# A minibinder against a bacterial DUF2794 protein

An arginine stands at the start of a helix in this bacterial DUF2794 domain-containing protein, offering a positive charge on a long, partly nonpolar side chain. Around it, the helix, a phenylalanine-bearing loop and nearby strand residues form the site for a 74-residue helical minibinder. Every structure and outcome here comes from computation, and no affinity has been measured.

Target sequence: MSSLIRLAEYRRQQRVVFFSRRELNQLLSLYSRRVMRGEWRDYAIDHRTGIAMFSVFRSSRERPLFSIAKRVPVTGPANEREAEYLLLNGRHRLRRTQALEDIIELLESGLRVVG

Starting binder sequence: MSLEEIKKRLGELNAEIEYNRHPENEPISDEERKELEELLEEAARFLEEIGDEDDKRYLEARVKIGKNLLKQAQ

Predicted complex (target, then binder):
């Protein structure tokens, strides 16, 4: 059985959420800027039903320092407003936004969190 | 290629390969794999000549990502 047929069926039935190529470029660029300072050592990307996760680790044996989630509802009609982005730290949701750029700016500057 | 062009193209290829790693997406083409291999070679040569420490470290990080992705894109 062709893997292309299995993948198409899987996507229709599961509604797996992916980061786009542009979003991945943004996330990996952020990681590259910070890993050079020794603050972040690894990342992981996971795509599953209704949510995609980008997690950053100080050590592979620890829980993530933070995660960035892209959440898209698995039910209902297609809608331009479906994707939202979450910044997570353990059990806490630190930011919710409609634009990934907001979370990236927050992680890079820190100063914008005060508002 | 200039340093800025290498940085930009490595970023684009790293993101493309990461996107294509998932079974729901098409695997990278042989052409994309070859392009990444060639670009990593060019970046390695550039790293030997870069004097700016920040540029060097940034390019090293992108090269490390690309090498890991090639190993996993079997």
């Amino acid at each position: 059985m062709s893997s292309l047929i299995r993948l198409a069926e899987y996507r229709r039935q599961q509604r797996v959420v992916f980061f786009s190529r542009r979003e991945l470029n943004q996330l990996l660029s952020l990681y590259s800027r910070r890993v050079m300072r020794g603050e972040w050592r690894d990342y992981a990307i996971d795509h599953r039903t209704g949510i995609a996760m980008f997690s950053v680790f100080r050590s592979s044996r620890e829980r993530p320092l933070f995660s960035i989630a892209k959440r898209v509802p698995v039910t209902g009609p297609a809608n331009e407003r479906e994707a939202e982005y979450l910044l997570l730290n353990g059990r806490h949701r630190l930011r919710r936004t409609q634009a990934l750029e907001d979370i990236i700016e927050l992680l890079e500057s820190g100063l914008r969190v005060v508002g | 290629m200039s340093l800025e062009e290498i940085k930009k193209r490595l970023g684009e290829l790293n993101a493309e390969i990461e996107y294509n790693r998932h079974p729901e997406n098409e695997p990278i083409s042989d052409e994309e794999r070859k392009e990444l291999e060639e670009l990593l070679e060019e970046a390695a040569r550039f790293l030997e000549e870069i004097g700016d420490e920040d540029d060097k470290r940034y390019l090293e990080a992108r090269v490390k990502i690309g090498k890991n992705l090639l190993k996993q894109a079997q």

The binder's first helix lies against the target's Phe18, Arg21, Leu24, Asn25, Ile45 and His47, while its third helix meets the stretch from Ser29 to Met36. Each design adds one binder mutation to the current lead, initially the starting sequence.

## 1. Tyr19→Gln

For the Tyr19→Gln variant, we would expect weaker binding than the current lead's. The tyrosine rests against the target's Arg21 and Leu24, whereas the glutamine design has no dependable pose. A flexible amide is probably a poor substitute for a broad ring on this surface.

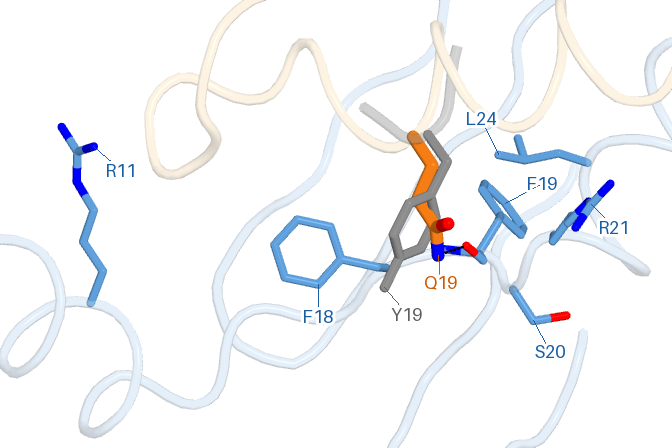
Tyr19→Gln near target Arg21 and Leu24, with the old side chain gray, the new one orange and target residues blue. Throughout, dashed lines are the polar contacts of just the one model drawn; the text goes by what most predictions agree on, which may be fewer bonds.

## 2. Glu24→Lys

The computed result for Glu24→Lys is tighter binding. The glutamate lies against the target's Phe18, while the lysine finds no lasting partner, so the contacts do not explain the gain. This design becomes the current lead.

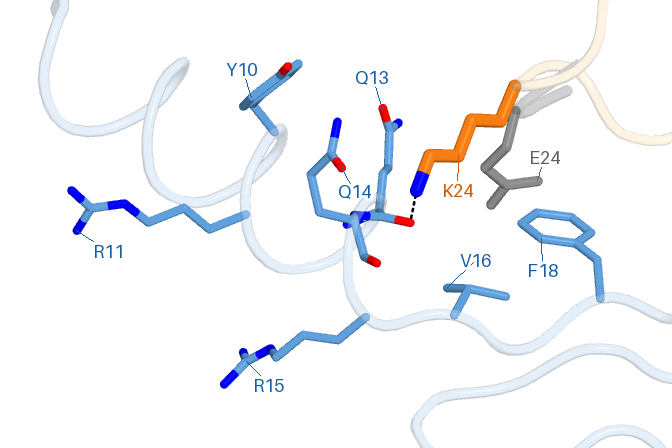
Glu24→Lys with target Phe18 and nearby residues, including Arg11 and Arg15.

## 3. Glu18→Met

Predicted binding after Glu18→Met is much weaker, and the mutation is dropped. The glutamate fits against the target's Leu24 and Ile45. Methionine might seem a natural partner for both, yet the complex can no longer be modelled reliably, suggesting that glutamate supplies more than nonpolar contact.

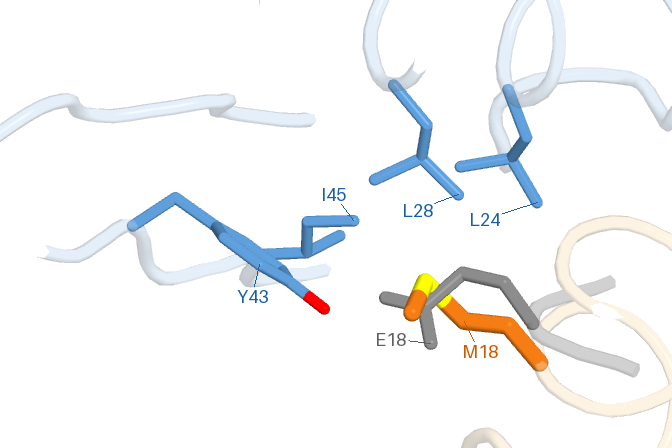
Glu18→Met with target Leu24, Leu28, Tyr43 and Ile45.

## 4. Arg62→Tyr

Arg62→Tyr likely makes a looser binder than the current lead. On the third helix, tyrosine preserves the arginine's hydrogen bond to target Ser29 and adds packing against Ser29 and Ser32. Elsewhere, binder Glu18 reaches target Tyr43, and binder His22 trades Phe18 for Ile45. These contacts give no clear reason for the decline, and arginine stays.

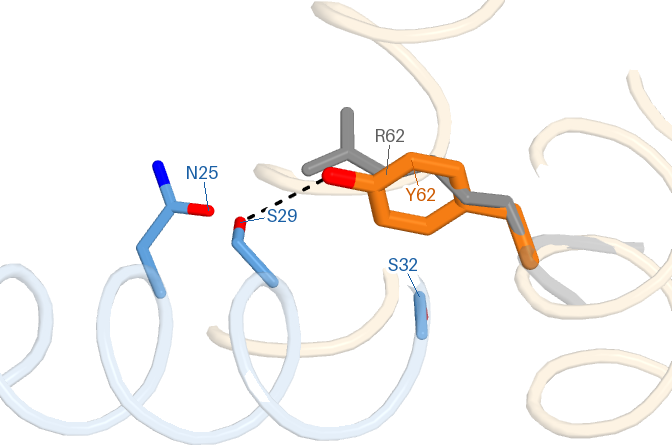
Arg62→Tyr with target Asn25, Ser29 and Ser32.

## 5. Ala15→Ile

Introducing Ala15→Ile is predicted to lower binding. The alanine nestles against the target's Leu24 and Asn25; isoleucine touches Arg21 and Asn25 instead. On the third helix, Arg62 loses its hydrogen bond to target Ser29 and Ile65 its contact with target Tyr43. The branched side chain may be too bulky to let both helices settle, and alanine is retained.

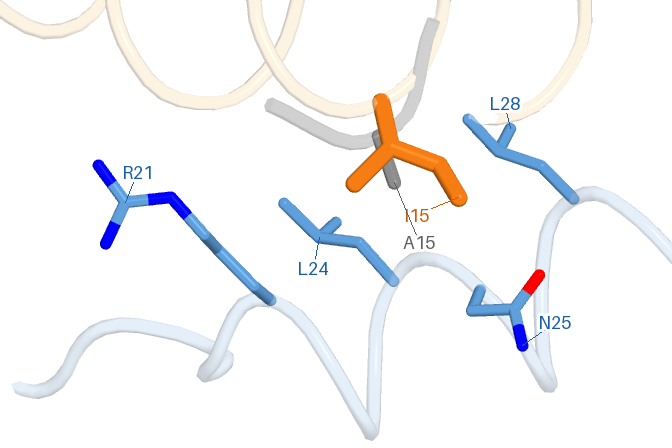
Ala15→Ile with target Arg21, Leu24, Asn25 and Leu28.

## 6. Glu18→Asp

Judged against the current lead, Glu18→Asp greatly diminishes predicted binding. Aspartate keeps the negative charge but is one methylene shorter, and no credible pose replaces the one with glutamate against target Leu24 and Ile45. Charge alone appears insufficient here.

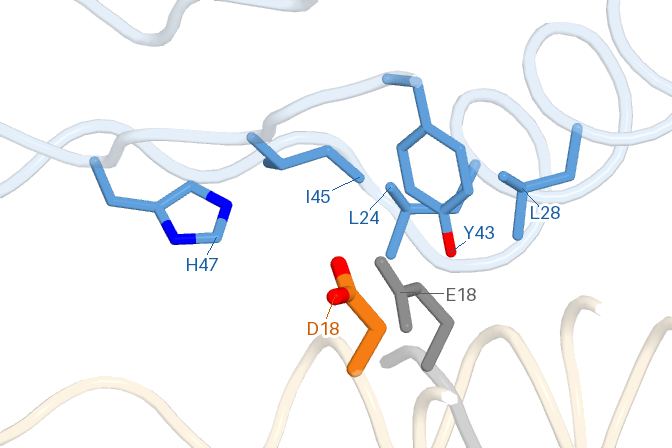
Glu18→Asp with target Leu24, Leu28, Tyr43, Ile45 and His47.

## 7. Glu18→Leu

We would expect the Glu18→Leu variant to bind far more weakly than the current lead. Leucine offers the target's Leu24 and Ile45 a branched hydrocarbon, but the binder's placement becomes uncertain. As with methionine, hydrophobicity does not seem to compensate for the missing carboxylate.

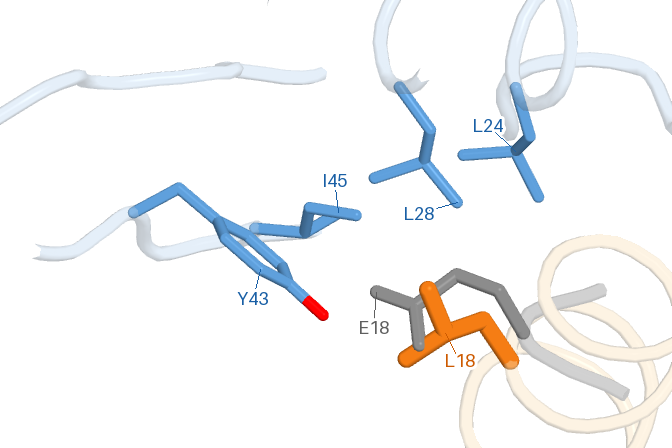
Glu18→Leu with target Leu24, Leu28, Tyr43 and Ile45.

## 8. Gly11→Tyr

For Gly11→Tyr, the computation gives much weaker binding. Glycine only grazes the target's Asn25, and the tyrosine design has no well-defined pose. Sparse contact need not mean spare room: the helices may pass too closely here to admit a ring.

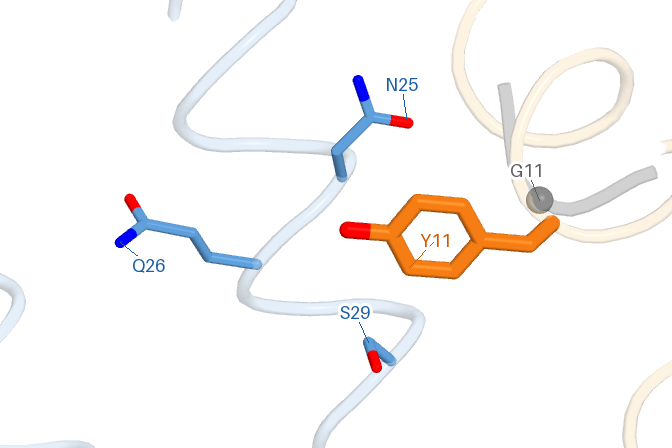
Gly11→Tyr with target Asn25, Gln26 and Ser29.

## 9. Glu18→Gln

Binding after Glu18→Gln is modelled as far weaker. Glutamine nearly matches the shape of the glutamate lying against target Leu24 and Ile45, but it is neutral, and again no trustworthy pose emerges. Together, the substitutions suggest that this position needs both glutamate's length and its carboxylate.

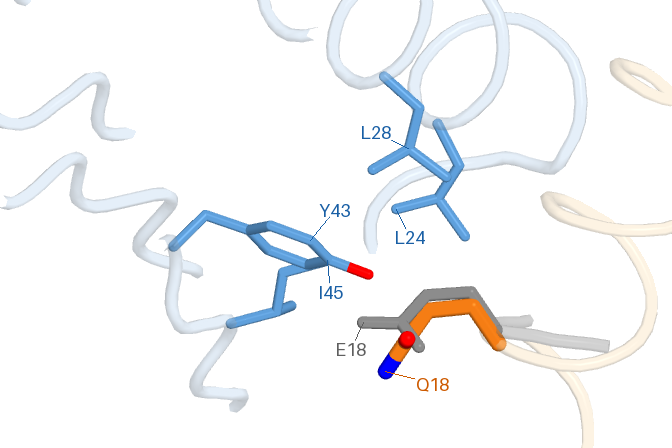
Glu18→Gln with target Leu24, Leu28, Tyr43 and Ile45.

## 10. Pro23→Ala

Pro23→Ala likely makes a far tighter binder than the current lead. The proline has no persistent target contact, whereas alanine sits against target Phe18. Binder His22 shifts from Phe18 to Ile45, and binder Lys24 comes near the like charge of target Arg21. Removing proline's backbone constraint may let this end of the first helix seat better, outweighing any repulsion. The design becomes the current lead, carrying Lys24 and Ala23.

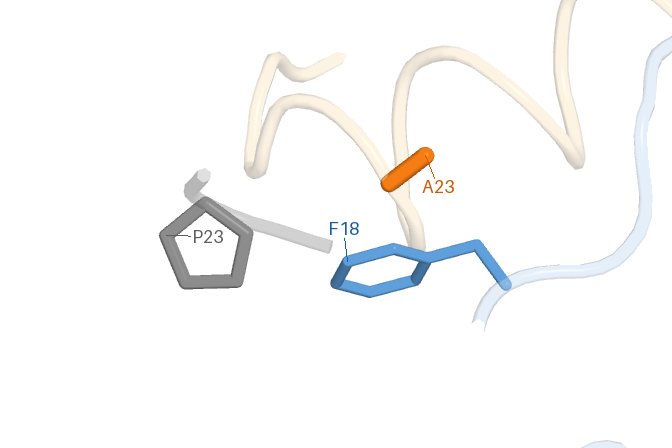
Pro23→Ala beside target Phe18, with the old binder laid onto the new pose.

## 11. His22→Ser

Introducing His22→Ser is expected to lower binding sharply. The histidine lies against the target's Ile45 and His47, while serine leaves only a backbone hydrogen bond to His47. Binder Arg57 also approaches target Arg37, another positive charge. The lost ring packing is a plausible main cost, and histidine stays.

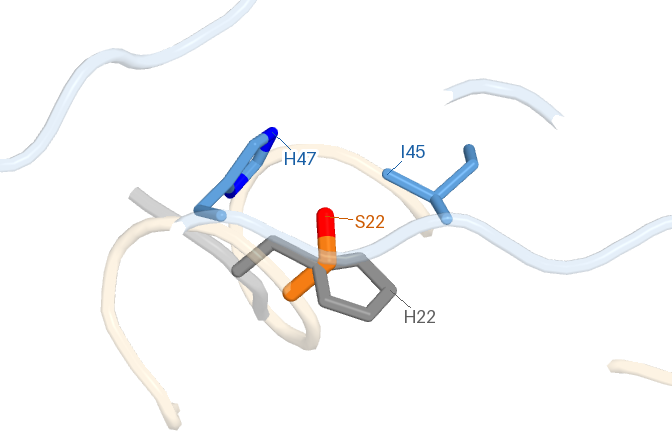
His22→Ser with target Ile45 and His47.

## 12. Glu16→Arg

Relative to the current lead, Glu16→Arg confers greatly diminished binding in the model. Glutamate both packs against target Arg21 and forms a salt bridge with it. Arginine keeps the packing but puts two positive charges together. Although binder Lys24 is no longer close to Arg21, exchanging attraction for repulsion probably dominates.

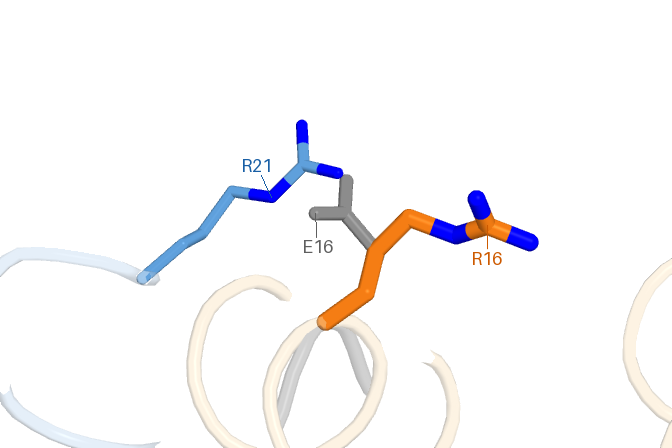
Glu16→Arg beside target Arg21.

## 13. Glu16→Asp

For the Glu16→Asp variant, we would expect binding on par with the current lead's. The shorter acid gives up packing against target Arg21 but keeps the salt bridge, and binder Asn20 adds a hydrogen bond to the same arginine. Charge seems to matter more than length here. With no clear gain, glutamate remains.

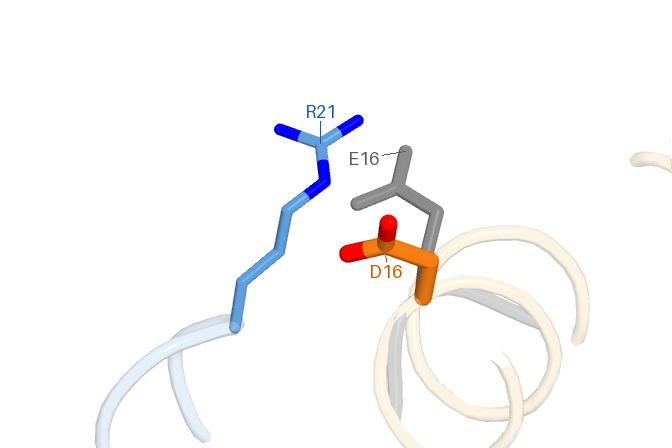
Glu16→Asp beside target Arg21.

## 14. Asn14→Gln

Computed binding for Asn14→Gln is tighter. Both amides merely brush the target's Leu28, and the new contacts appear on the third helix: Tyr58 meets target Ser29, and Arg62 settles against target Leu28 and Ser32. The benefit may be indirect, through a small adjustment in how the helices sit. Gln14 joins Ala23 and Lys24 in the current lead.

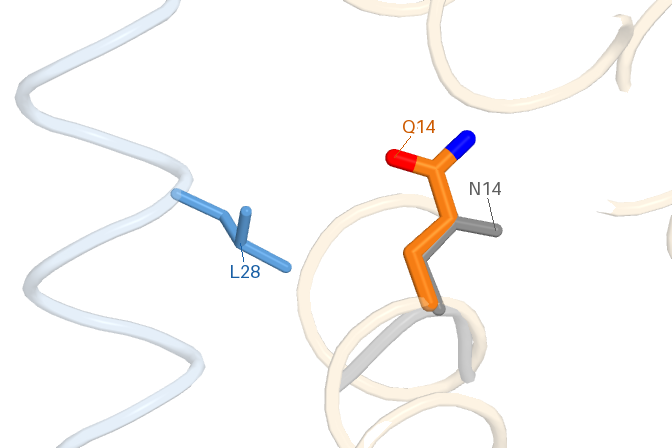
Asn14→Gln beside target Leu28.

## 15. Tyr19→Gly

Predicted binding after Tyr19→Gly is weaker. In the current lead, the tyrosine covers target Ser20, Arg21 and Leu24. Glycine scarcely reaches Leu24, and binder Glu18 loses its contact with target Ile45. As with glutamine, the loss of the ring's broad surface is the likely cause, so tyrosine stays.

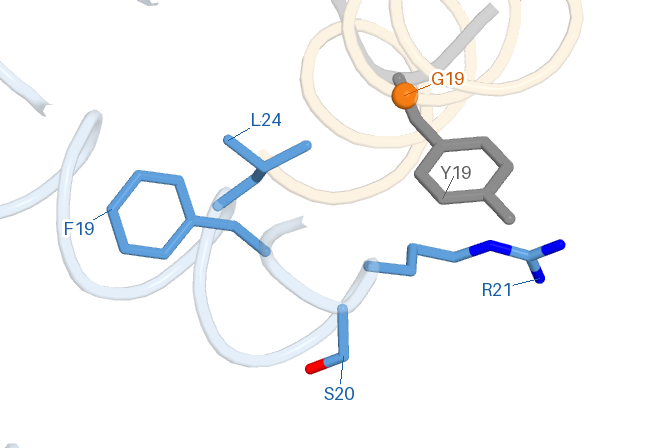
Tyr19→Gly with target Phe19, Ser20, Arg21 and Leu24.

## 16. Glu60→Trp

Glu60→Trp likely leaves the binder neither tighter nor looser. The glutamate, on the third helix, has no stable target partner, while tryptophan reaches target Met36. Rings often pair well with methionine, but this contact may be too peripheral to matter. The mutation is not carried forward.

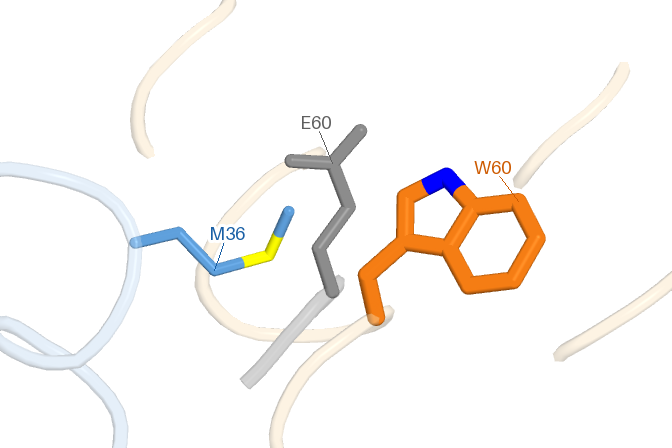
Glu60→Trp beside target Met36.

## 17. Gly11→Ser

Introducing Gly11→Ser is predicted to leave binding about the same. Serine keeps glycine's light touch on target Asn25 and adds one on Ser29, while binder Tyr58 loses its contact with Ser29. There appears to be room for a small side chain, though not for tyrosine. The current lead keeps glycine.

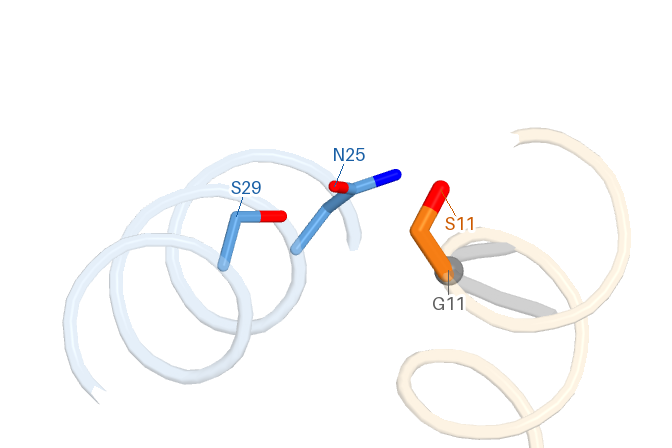
Gly11→Ser with target Asn25 and Ser29.

## What the target wants from a binder

The best design is the one from step 14, combining Asn14→Gln, Pro23→Ala and Glu24→Lys. It is predicted to bind far better than the starting design, with a confidently modelled interface.

Final binder sequence: MSLEEIKKRLGELQAEIEYNRHAKNEPISDEERKELEELLEEAARFLEEIGDEDDKRYLEARVKIGKNLLKQAQ

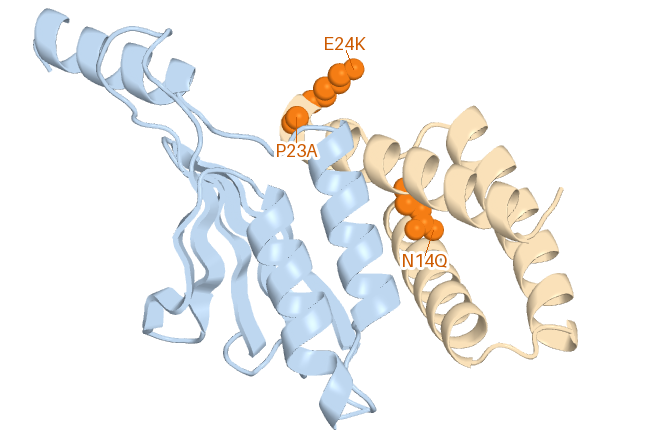
The final complex, with the target pale blue, the binder pale orange and side chains that differ from the start as orange spheres.

On the binder's first helix, the predictions favor an acid at position 16, either glutamate or aspartate, to pair with target Arg21. Position 18 is stricter and favors glutamate, which in the final model packs against target Ile45 and hydrogen-bonds to Tyr43. Rings suit positions 19 and 22, with tyrosine over target Ser20, Arg21 and Leu24 and histidine against Ile45 and His47. Small residues suit the close approaches: glycine or serine at 11, alanine at 15, and alanine at 23 beside target Phe18. Gln14 and Lys24 are also favored, although their own contacts do not show why.

On the third helix, arginine is preferred to tyrosine at 62, where it hydrogen-bonds to target Ser29. Binder Tyr58, Ala61 and Ile65 complete the contact with target Ser29, Tyr31, Ser32, Arg33 and Tyr43, but their preferences are untested.

The predictions argue against bulk at binder positions 11 and 15, a positive charge at 16, replacing Glu18, removing the rings at 19 and 22, and proline at 23. Extra contacts, such as those made by tryptophan at 60, do not by themselves improve predicted binding.